The binder covered a largely nonpolar surface on a polyketide cyclase/dehydrase/lipid transport protein from Nocardiaceae. A helical stretch near the target's C-terminus formed one side of this site, and neighboring strands and loops formed the rest. The binder, an 84-residue helical miniprotein, met it mainly through helix 3, with support from helices 1 and 2.

Target sequence: MVHIHHRGAADVPLGFAFAYASDLRNAPEWLFGITRIDVLGDIPVGVGAVYDGTMKLGPITLHSTVRIVEWEQNSYACAESIAGFETRSTWRLRAVEDGTTEVVVDIDYELPGGFAGKALGHALEPFVQIAAQRSEAALRAVLERRYADAA

Starting binder sequence: SRFRRRLYRPFEEIARRVREALPDYGPEVRRRVLREIRSQFDEYVDENYEDEDDDDESEDEFEDALAAAAGIALRAIAELRRSQ

The two are predicted to dock like this:
């Protein structure tokens, strides 16, 4: 099991940040490596929404199907994989002052092979750190740009 | 070339860590996995970079090489498990 933790703040209101970040259709704009997200079924957002996601790492393509299993408007969302690459993700958002939102994203994933997962997770740690840093920067940038455009 | 040697630094780091993560495999299996990972990384470099580079853009290329090395390692380990 490998754990990724993102913490950042963006100068946008809580409702705007939550609507953007919790809608996984937006993930290709900010999540490192994610190239495509497709909604499966009739629920595009909220509990029960199912997404088919594609990640590209150089020559490698990974697929995962995830379902939103928990949702608290403007506060929290959780997605769990139901097929493919095994993941569990949570988004926690909080207003830290007027017009500024803290976004905390936690992602747990099981490496293929299932073997001494902690040890293999350490092997990939340099990549995980880069992915987290780029995702954090991208989320802040896209939130602030989109909010400015909407104003 | 100097450019290609720099691209291989992230690969060497991932390869070293993978070797340490496969402690209970026989030496032949470990050697095969590491050889396969190297072969796939060589192909990646050949397909995505020219001979001598004319620019000095190393930071983004370093990060891309690291991501590729990680992905290649993940696939090789997943295939190893299925064959066992």
């Amino acid at each position: 099991m490998v754990h990724i933790h993102h913490r950042g703040a963006a100068d946008v209101p809580l409702g705007f940040a939550f609507a953007y970040a919790s809608d996984l259709r937006n993930a290709p704009e900010w999540l490192f490596g994610i190239t495509r997200i497709d909604v499966l079924g009739d629920i595009p957002v909220g509990v029960g929404a199912v997404y088919d996601g594609t990640m590209k790492l150089g020559p490698i393509t990974l697929h995962s199907t995830v379902r939103i299993v928990e949702w608290e408007q403007n506060s929290y969302a959780c997605a769990e994989s139901i097929a493919g690459f095994e993941t569990r993700s949570t988004w926690r958002l909080r207003a830290v002052e007027d017009g500024t939102t803290e976004v905390v994203v936690d992602i747990d994933y099981e490496l293929p092979g299932g073997f001494a997962g902690k040890a293999l997770g350490h092997a990939l740690e340099p990549f995980v750190q880069i992915a987290a840093q780029r995702s954090e920067a991208a989320l802040r940038a896209v939130l602030e740009r989109r909010y400015a455009d909407a104003a | 070339s100097r450019f290609r040697r720099r691209l291989y630094r992230p690969f060497e780091e991932i390869a070293r860590r993978v070797r340490e993560a496969l402690p209970d495999y026989g030496p032949e299996v470990r050697r095969r996995v590491l050889r396969e990972i190297r072969s796939q990384f060589d192909e990646y470099v050949d397909e995505n970079y020219e001979d001598e580079d004319d620019d000095d853009e190393s930071e983004d290329e370093f990060e891309d090489a690291l991501a590729a090395a990680a992905g290649i390692a993940l696939r090789a380990i997943a295939e190893l498990r299925r064959s066992q």

All structures and effects on binding described here were computed, not measured. Each design applied one or more swaps to the parent, meaning the best binder up to that point.

## Design 1: p.Ala70Gly

Ala70, in binder helix 3, rested against target Phe127. Removing its methyl group with p.Ala70Gly was predicted to be deleterious, and the swap was dropped. Glycine only grazed target Leu124, although binder Arg81 gained a contact with target Pro112. The loss of packing on the aromatic ring probably mattered, as may glycine's tendency to destabilize helices.

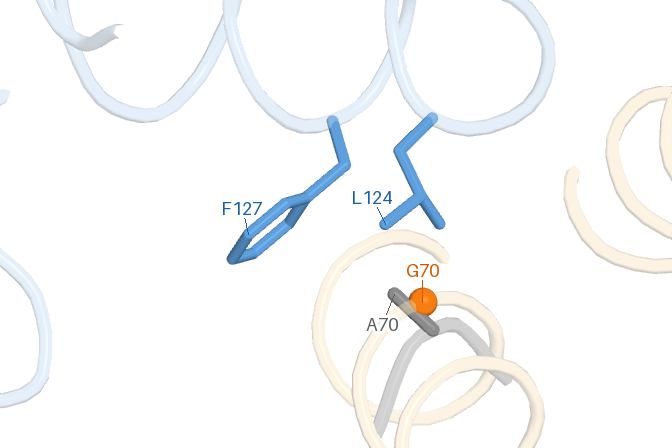
The swap p.Ala70Gly beside target Leu124 and Phe127, with the old side chain in gray, the new in orange and target residues in blue. These views use one predicted model apiece and draw its polar contacts as dashes; only those that persist from model to model count as bonds in the text.

## Design 2: p.Arg17Thr

The swap p.Arg17Thr replaced a helix 1 arginine that hydrogen-bonded to the backbone of target His122 and lay against Ala123 and Pro126. It was expected to hurt, so the parent stayed. The variant could not be placed reliably on the target. Threonine, short and branched, presumably lacked the reach to do arginine's work.

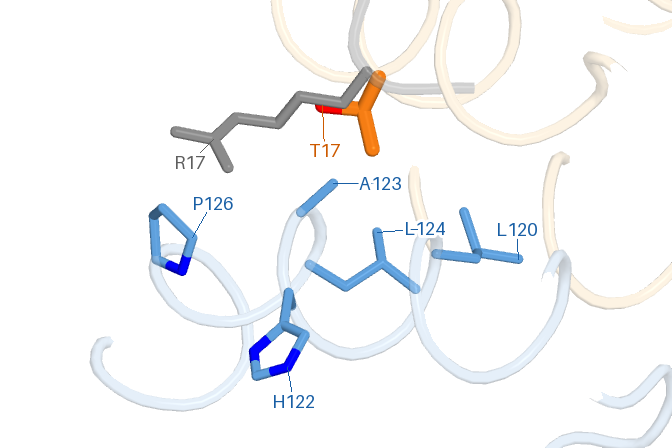
The swap p.Arg17Thr near target Leu120, His122, Ala123, Leu124 and Pro126.

## Design 3: p.Leu66Asn, p.Ala68Met, p.Leu74Arg

Three helix 3 residues changed together. Leu66 had touched target Phe127 and Ile130, Ala68 had brushed target Leu57, Gly58 and Pro59, and Leu74 had met target Leu124. The combination was computed to be strongly unfavorable and was discarded. No dependable binding geometry emerged. Replacing two leucines with polar or charged groups against nonpolar partners was a plausible cause, but no single swap could be blamed.

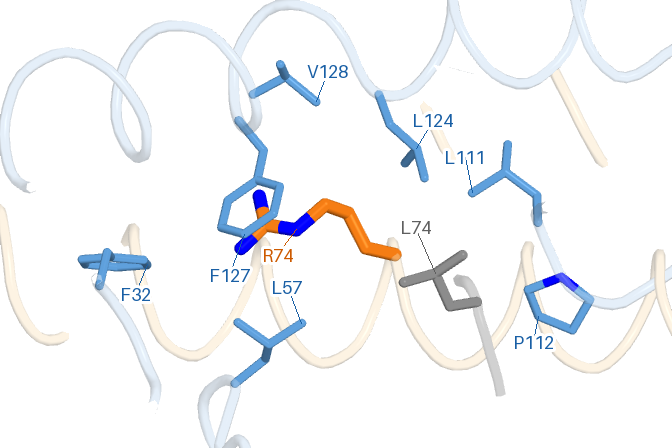
The swap p.Leu74Arg, overlaid on the parent's pose, near target Leu111, Pro112, Leu124, Phe127 and Val128.

## Design 4: p.Arg17Glu

With p.Arg17Glu, the charge was reversed at the binder position contacting target His122, Ala123 and Pro126. The prediction was deleterious, leaving the parent unchanged. Glutamate kept only the Ala123 contact, while binder Arg81 picked up target Pro112. A carboxylate cannot donate a hydrogen bond to a backbone carbonyl as arginine can, which may explain the penalty.

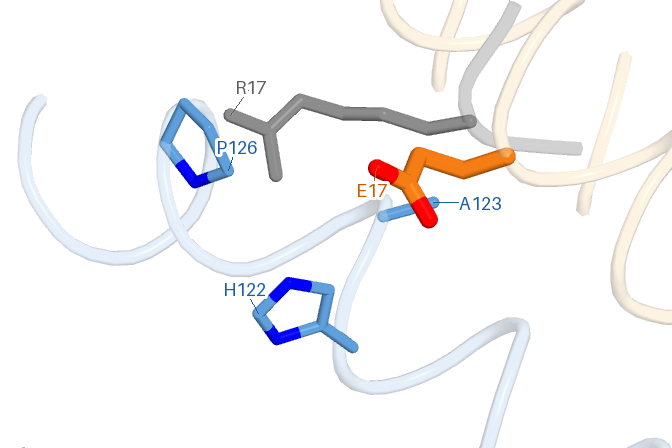
The swap p.Arg17Glu with target His122, Ala123 and Pro126.

## Design 5: p.Arg81His

Near the end of helix 3, p.Arg81His altered a residue that leaned on Gly113 in a target loop. The swap was predicted to be neutral and was not retained. Histidine touched both Pro112 and Gly113 and hydrogen-bonded to the Gly113 backbone. These contacts did not explain why there was no computed gain.

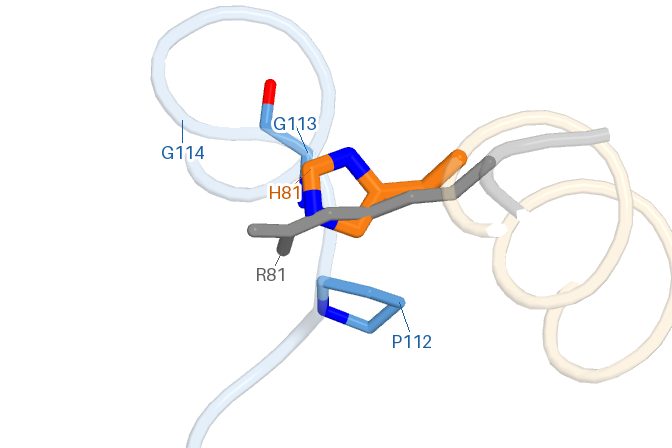
The swap p.Arg81His beside target Pro112, Gly113 and Gly114.

## Design 6: p.Gly71Phe

Gly71, midway along helix 3, made only glancing contact with target Leu57 and Ile60. Giving it an aromatic side chain through p.Gly71Phe was predicted to be beneficial, and this design became the parent. The ring nestled among target Phe32, Met55, Leu57 and Ala131, apparently filling a hydrophobic hollow that glycine had left vacant.

The binder also shifted. Its Ile14 and Arg17 reached target Phe127, and the Arg17 hydrogen bond moved from the backbone of His122 to that of Ala123. Arg17 let go of target Pro126, and binder Tyr44 of target Pro59.

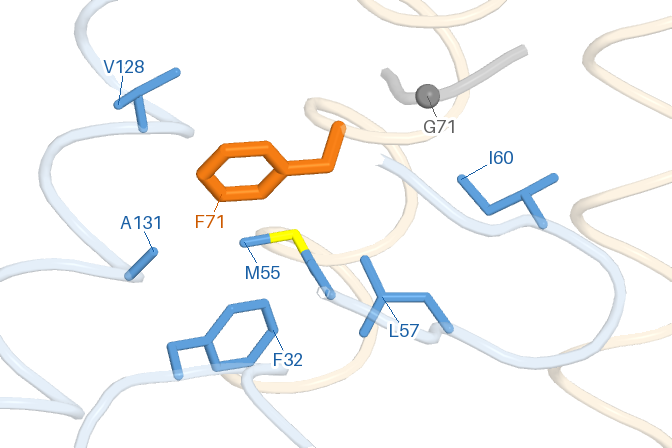
The swap p.Gly71Phe among target Phe32, Met55, Leu57, Ile60, Val128 and Ala131.

## Design 7: p.Arg17Ile, p.Glu43Gln, p.Ile72Val

One swap fell in each binder helix. Arg17 had engaged target Ala123 and Phe127, Glu43 had touched target Pro59, and Ile72 had lain against target Ile60. Together the swaps were expected to hurt badly, and none was kept. The modelled complex was too uncertain to interpret. Isoleucine's inability to form a side-chain hydrogen bond at position 17 may have contributed, alongside reduced bulk at position 72.

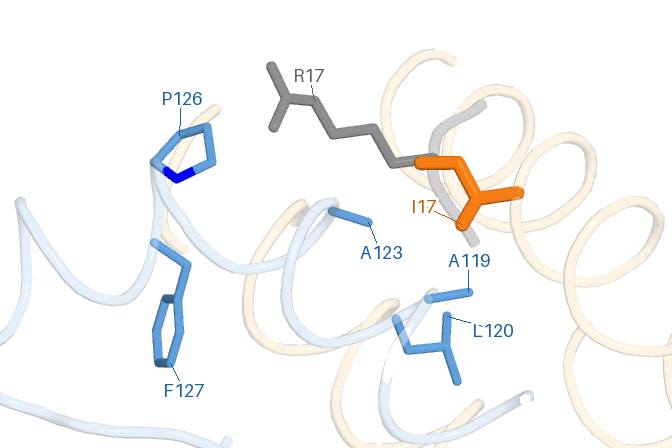
The swap p.Arg17Ile near target Ala119, Leu120, Ala123, Pro126 and Phe127.

## Design 8: p.Glu63Asp, p.Ile72Asn, p.Arg81Lys

These swaps were spread along helix 3, where Glu63 had contacted target Ile130 and Arg134, Ile72 had met target Ile60, and Arg81 had skimmed target Pro112 and Gly113. The set was predicted to be highly deleterious and was abandoned. Without a trustworthy pose, the cause remained open. A polar asparagine facing Ile60 was one suspect, and the shorter reach of aspartate another.

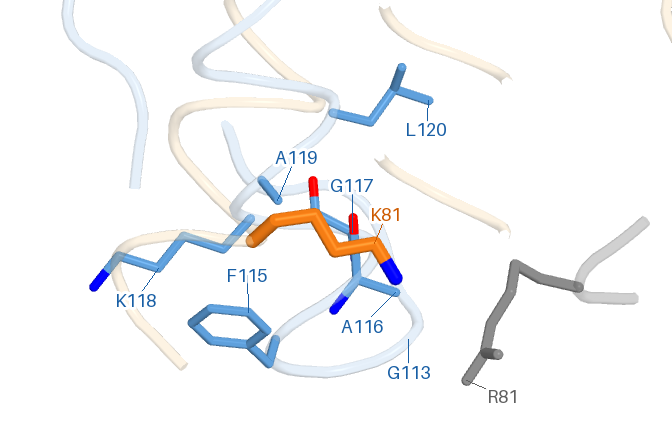
The swap p.Arg81Lys, superposed on the parent's pose, near target Gly113 and Phe115 through Leu120.

## Design 9: p.Phe71Tyr

The swap p.Phe71Tyr added a hydroxyl to the binder ring seated among target Phe32, Met55, Leu57 and Ala131. This was computed to be very unfavorable, and phenylalanine stayed. The variant found no convincing position on the target. The hollow probably offered the hydroxyl too little room, or no hydrogen-bond partner to repay the cost of leaving water.

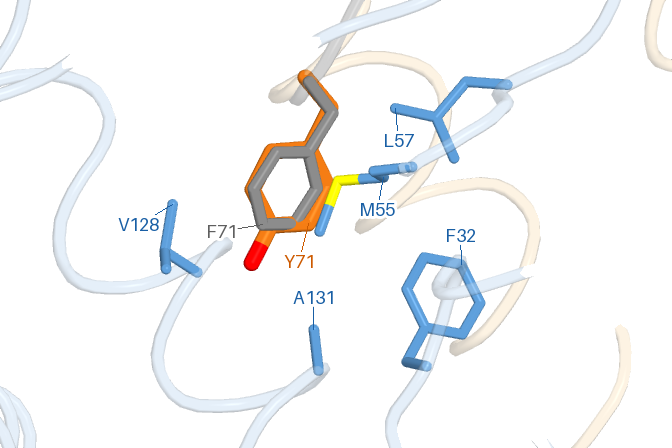
The swap p.Phe71Tyr with target Phe32, Met55, Leu57, Val128 and Ala131.

## Design 10: p.Ile14Ala, p.Glu47Met, p.Leu74Ile

In the parent, Ile14 of helix 1 touched target Phe127, Glu47 of helix 2 touched target Gly58, and Leu74 of helix 3 reached target Phe85, Leu111, Leu120 and Leu124. Swapping all three was expected to hurt, and the parent stood.

Ala14 still met Phe127, Met47 added target Pro59, and binder Ala73 gained Leu124. Ile74, however, lost Phe85 and Leu120. Isoleucine branches closer to the backbone than leucine and may have fitted this patch less well, though its effect was not isolated.

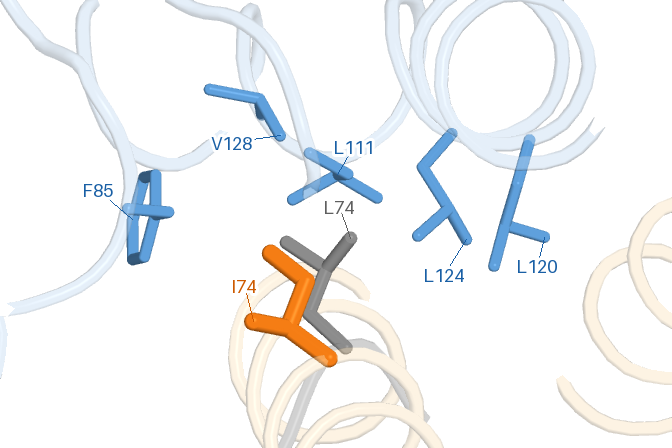
The swap p.Leu74Ile among target Phe85, Leu111, Leu120, Leu124 and Val128.

## Design 11: p.Arg17Leu

Binder Arg17, hydrogen-bonded to the target's Ala123 backbone and resting on Ala123 and Phe127, was exchanged for a purely nonpolar residue in p.Arg17Leu. A strongly deleterious effect was predicted, so arginine remained. No reliable complex was obtained. Since threonine and glutamate had also fared poorly in the earlier parent, the position seemed to depend on arginine's combination of length, positive charge and hydrogen-bond donation.

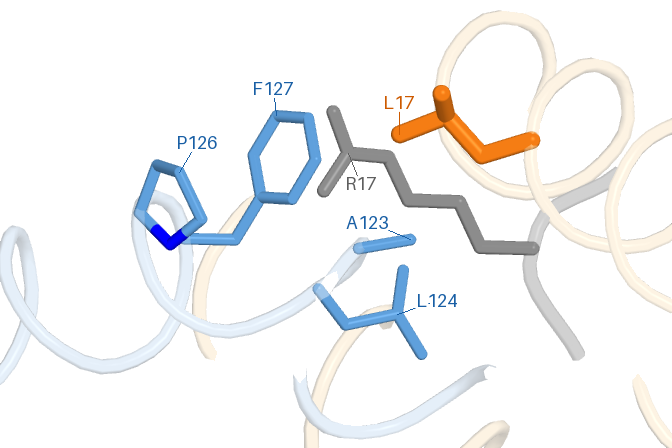
The swap p.Arg17Leu beside target Ala123, Leu124, Pro126 and Phe127.

## Design 12: p.Glu47Leu, p.Ala78Ile, p.Arg81Lys

Glu47 in helix 2 had rested on target Gly58. Toward the end of helix 3, Ala78 had scarcely reached target Phe85, and Arg81 had just brushed target Pro112 and Gly113. The three swaps were computed to be favorable and passed together into the new parent.

Leu47 kept the Gly58 contact, Ile78 pressed against target Phe85 and Leu111, and Lys81 settled onto Pro112 and Gly113. Binder Ala67 also gained target Ile130. Fuller hydrophobic packing at position 78 was an attractive explanation, but this design could not apportion the credit.

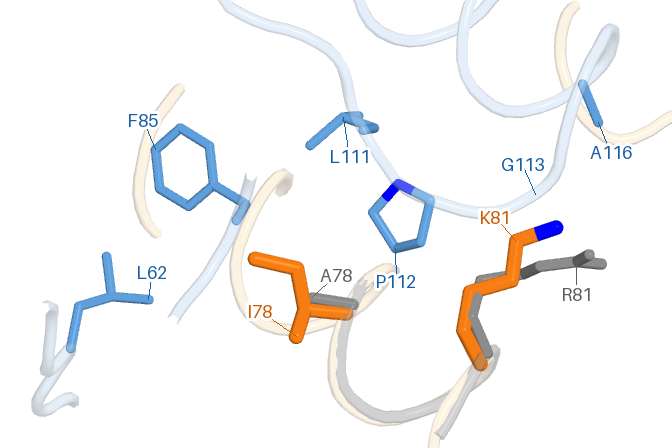
The swaps p.Arg81Lys and p.Ala78Ile near target Leu62, Phe85, Leu111, Pro112, Gly113 and Ala116.

## Design 13: p.Leu47Glu

The swap p.Leu47Glu restored glutamate where the binder's leucine touched target Gly58. It was expected to make little difference, and the parent kept Leu47. Glutamate made the same contact, while binder Ala21 parted from target Ala119. The preceding gain therefore probably came from position 78, position 81 or both.

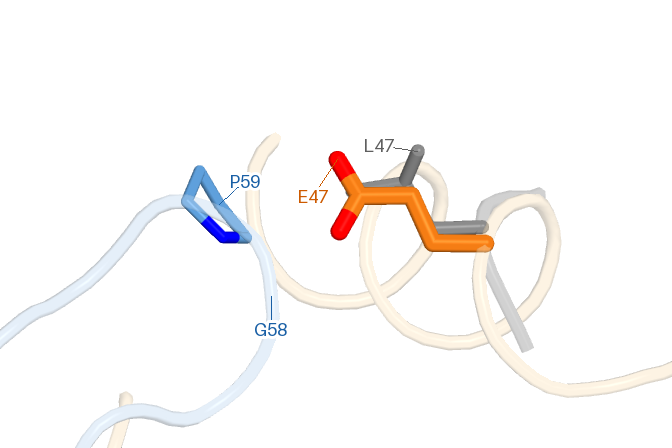
The swap p.Leu47Glu beside target Gly58 and Pro59.

## Design 14: p.Ile14Leu, p.Phe71Asp, p.Ile77Leu

Binder Ile14 had met target Phe127, and binder Ile77 had met target Leu120. Phe71 had been surrounded by target Phe32, Met55, Leu57, Leu62 and Ala131. Changing all three was predicted to be severely deleterious, and the design was set aside. Its placement on the target was uncertain. A small, charged aspartate facing the hydrophobic hollow was the likeliest cause, given that position's sensitivity to tyrosine, although aspartate was not tested alone.

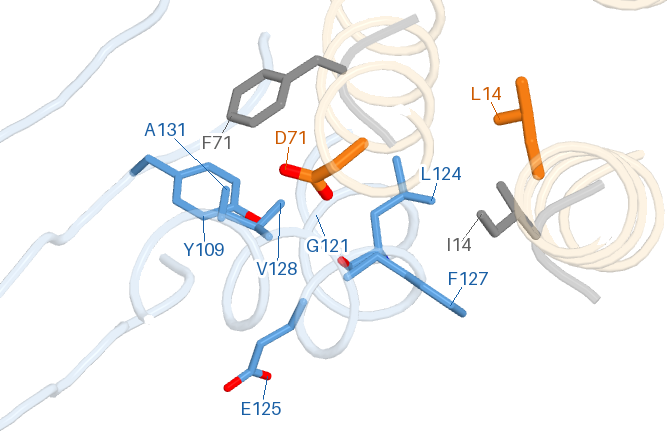
The swaps p.Phe71Asp and p.Ile14Leu, overlaid on the parent's pose, with target residues including Leu124, Phe127, Val128 and Ala131.

## Design 15: p.Ala67Met, p.Ala70Val, p.Arg75Ala

On helix 3, Ala67 had sat against target Phe32, Ile130 and Ala131, and Ala70 against target Phe127. Arg75 had lain across target Ile60 and Leu62 while hydrogen-bonding to the Thr61 backbone. Enlarging both alanines and trimming the arginine was expected to hurt greatly, so the parent was retained. No credible pose resulted. The bulkier residues may have crowded a close-fitting surface, and alanine could hardly replace arginine's contacts, but these effects could not be separated.

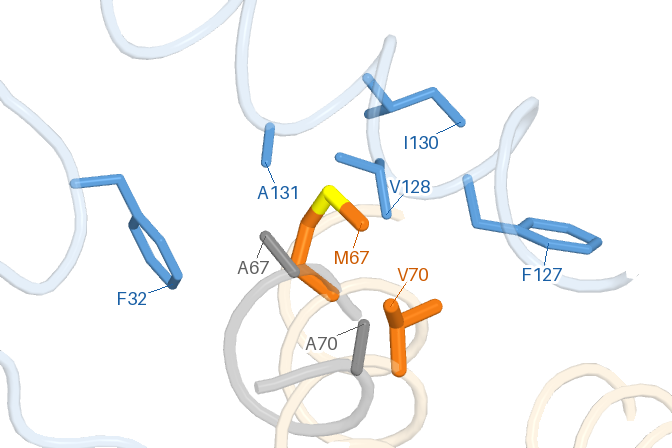
The swaps p.Ala67Met and p.Ala70Val near target Phe32, Phe127, Val128, Ile130 and Ala131.

## Design 16: p.Ile14Leu

Here p.Ile14Leu was made alone, at the helix 1 residue touching target Phe127. It was predicted to be beneficial and was carried forward. Leucine kept that partner, while binder Arg17 traded Phe127 for target Pro126. Leucine's shape or greater helix propensity may have helped, though the contacts gave no clear explanation. The result also suggested that this swap had not caused the decline in design 14.

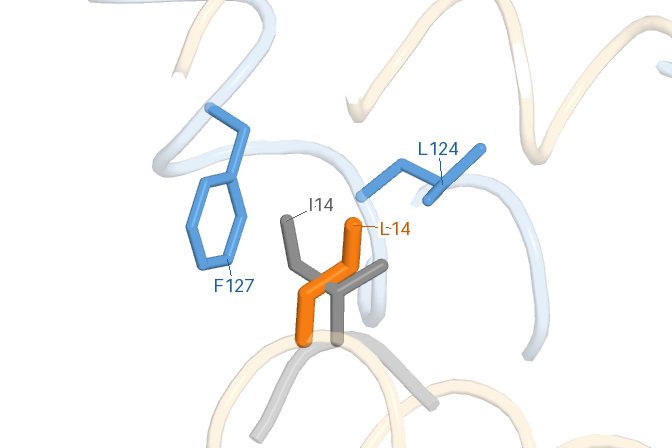
The swap p.Ile14Leu beside target Leu124 and Phe127.

## The resulting interface

Design 16 was the best overall, with a confidently modelled interface computed to be far more favorable than that of the starting binder. It carried p.Ile14Leu, p.Glu47Leu, p.Gly71Phe, p.Ala78Ile and p.Arg81Lys.

Final binder sequence: SRFRRRLYRPFEELARRVREALPDYGPEVRRRVLREIRSQFDEYVDLNYEDEDDDDESEDEFEDALAAAAFIALRAIIELKRSQ

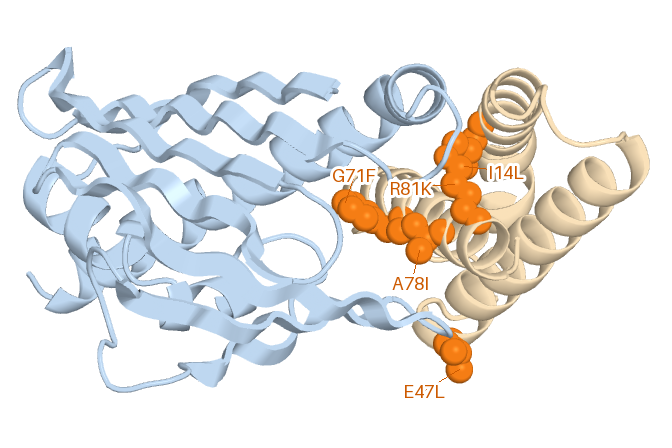
The whole final complex, with the target in pale blue, the binder in pale orange and side chains that differ from the start as orange spheres.

The predictions favored a binder whose helix 3 presented a closely fitted nonpolar face. Phe71 filled the hollow around target Phe32, Met55 and Leu57, flanked by aliphatic residues at binder positions 66, 72, 74 and 77. Alanine suited the close approaches at 67 and 70, and was preferred to glycine at 70. Among these positions, only 70 and 71 were tested singly. On helix 1, leucine was favored over isoleucine at 14.

Polar contacts bordered this core. Arginine was preferred to every alternative tried at binder position 17, where it hydrogen-bonded to the target backbone, as Arg75 did on the strand side. Binder Asp60 and Asp64, never varied, formed modelled salt bridges with target Arg134. Ile78 and Lys81 appeared favorable as a pair, although neither was among the final model's clear contacts, and positions 47 and 81 each tolerated a change of chemistry.

The predictions argued against replacing Arg17 or adding polarity at position 71 and, less directly, against polar groups elsewhere on the nonpolar face or extra bulk where alanine already met the target.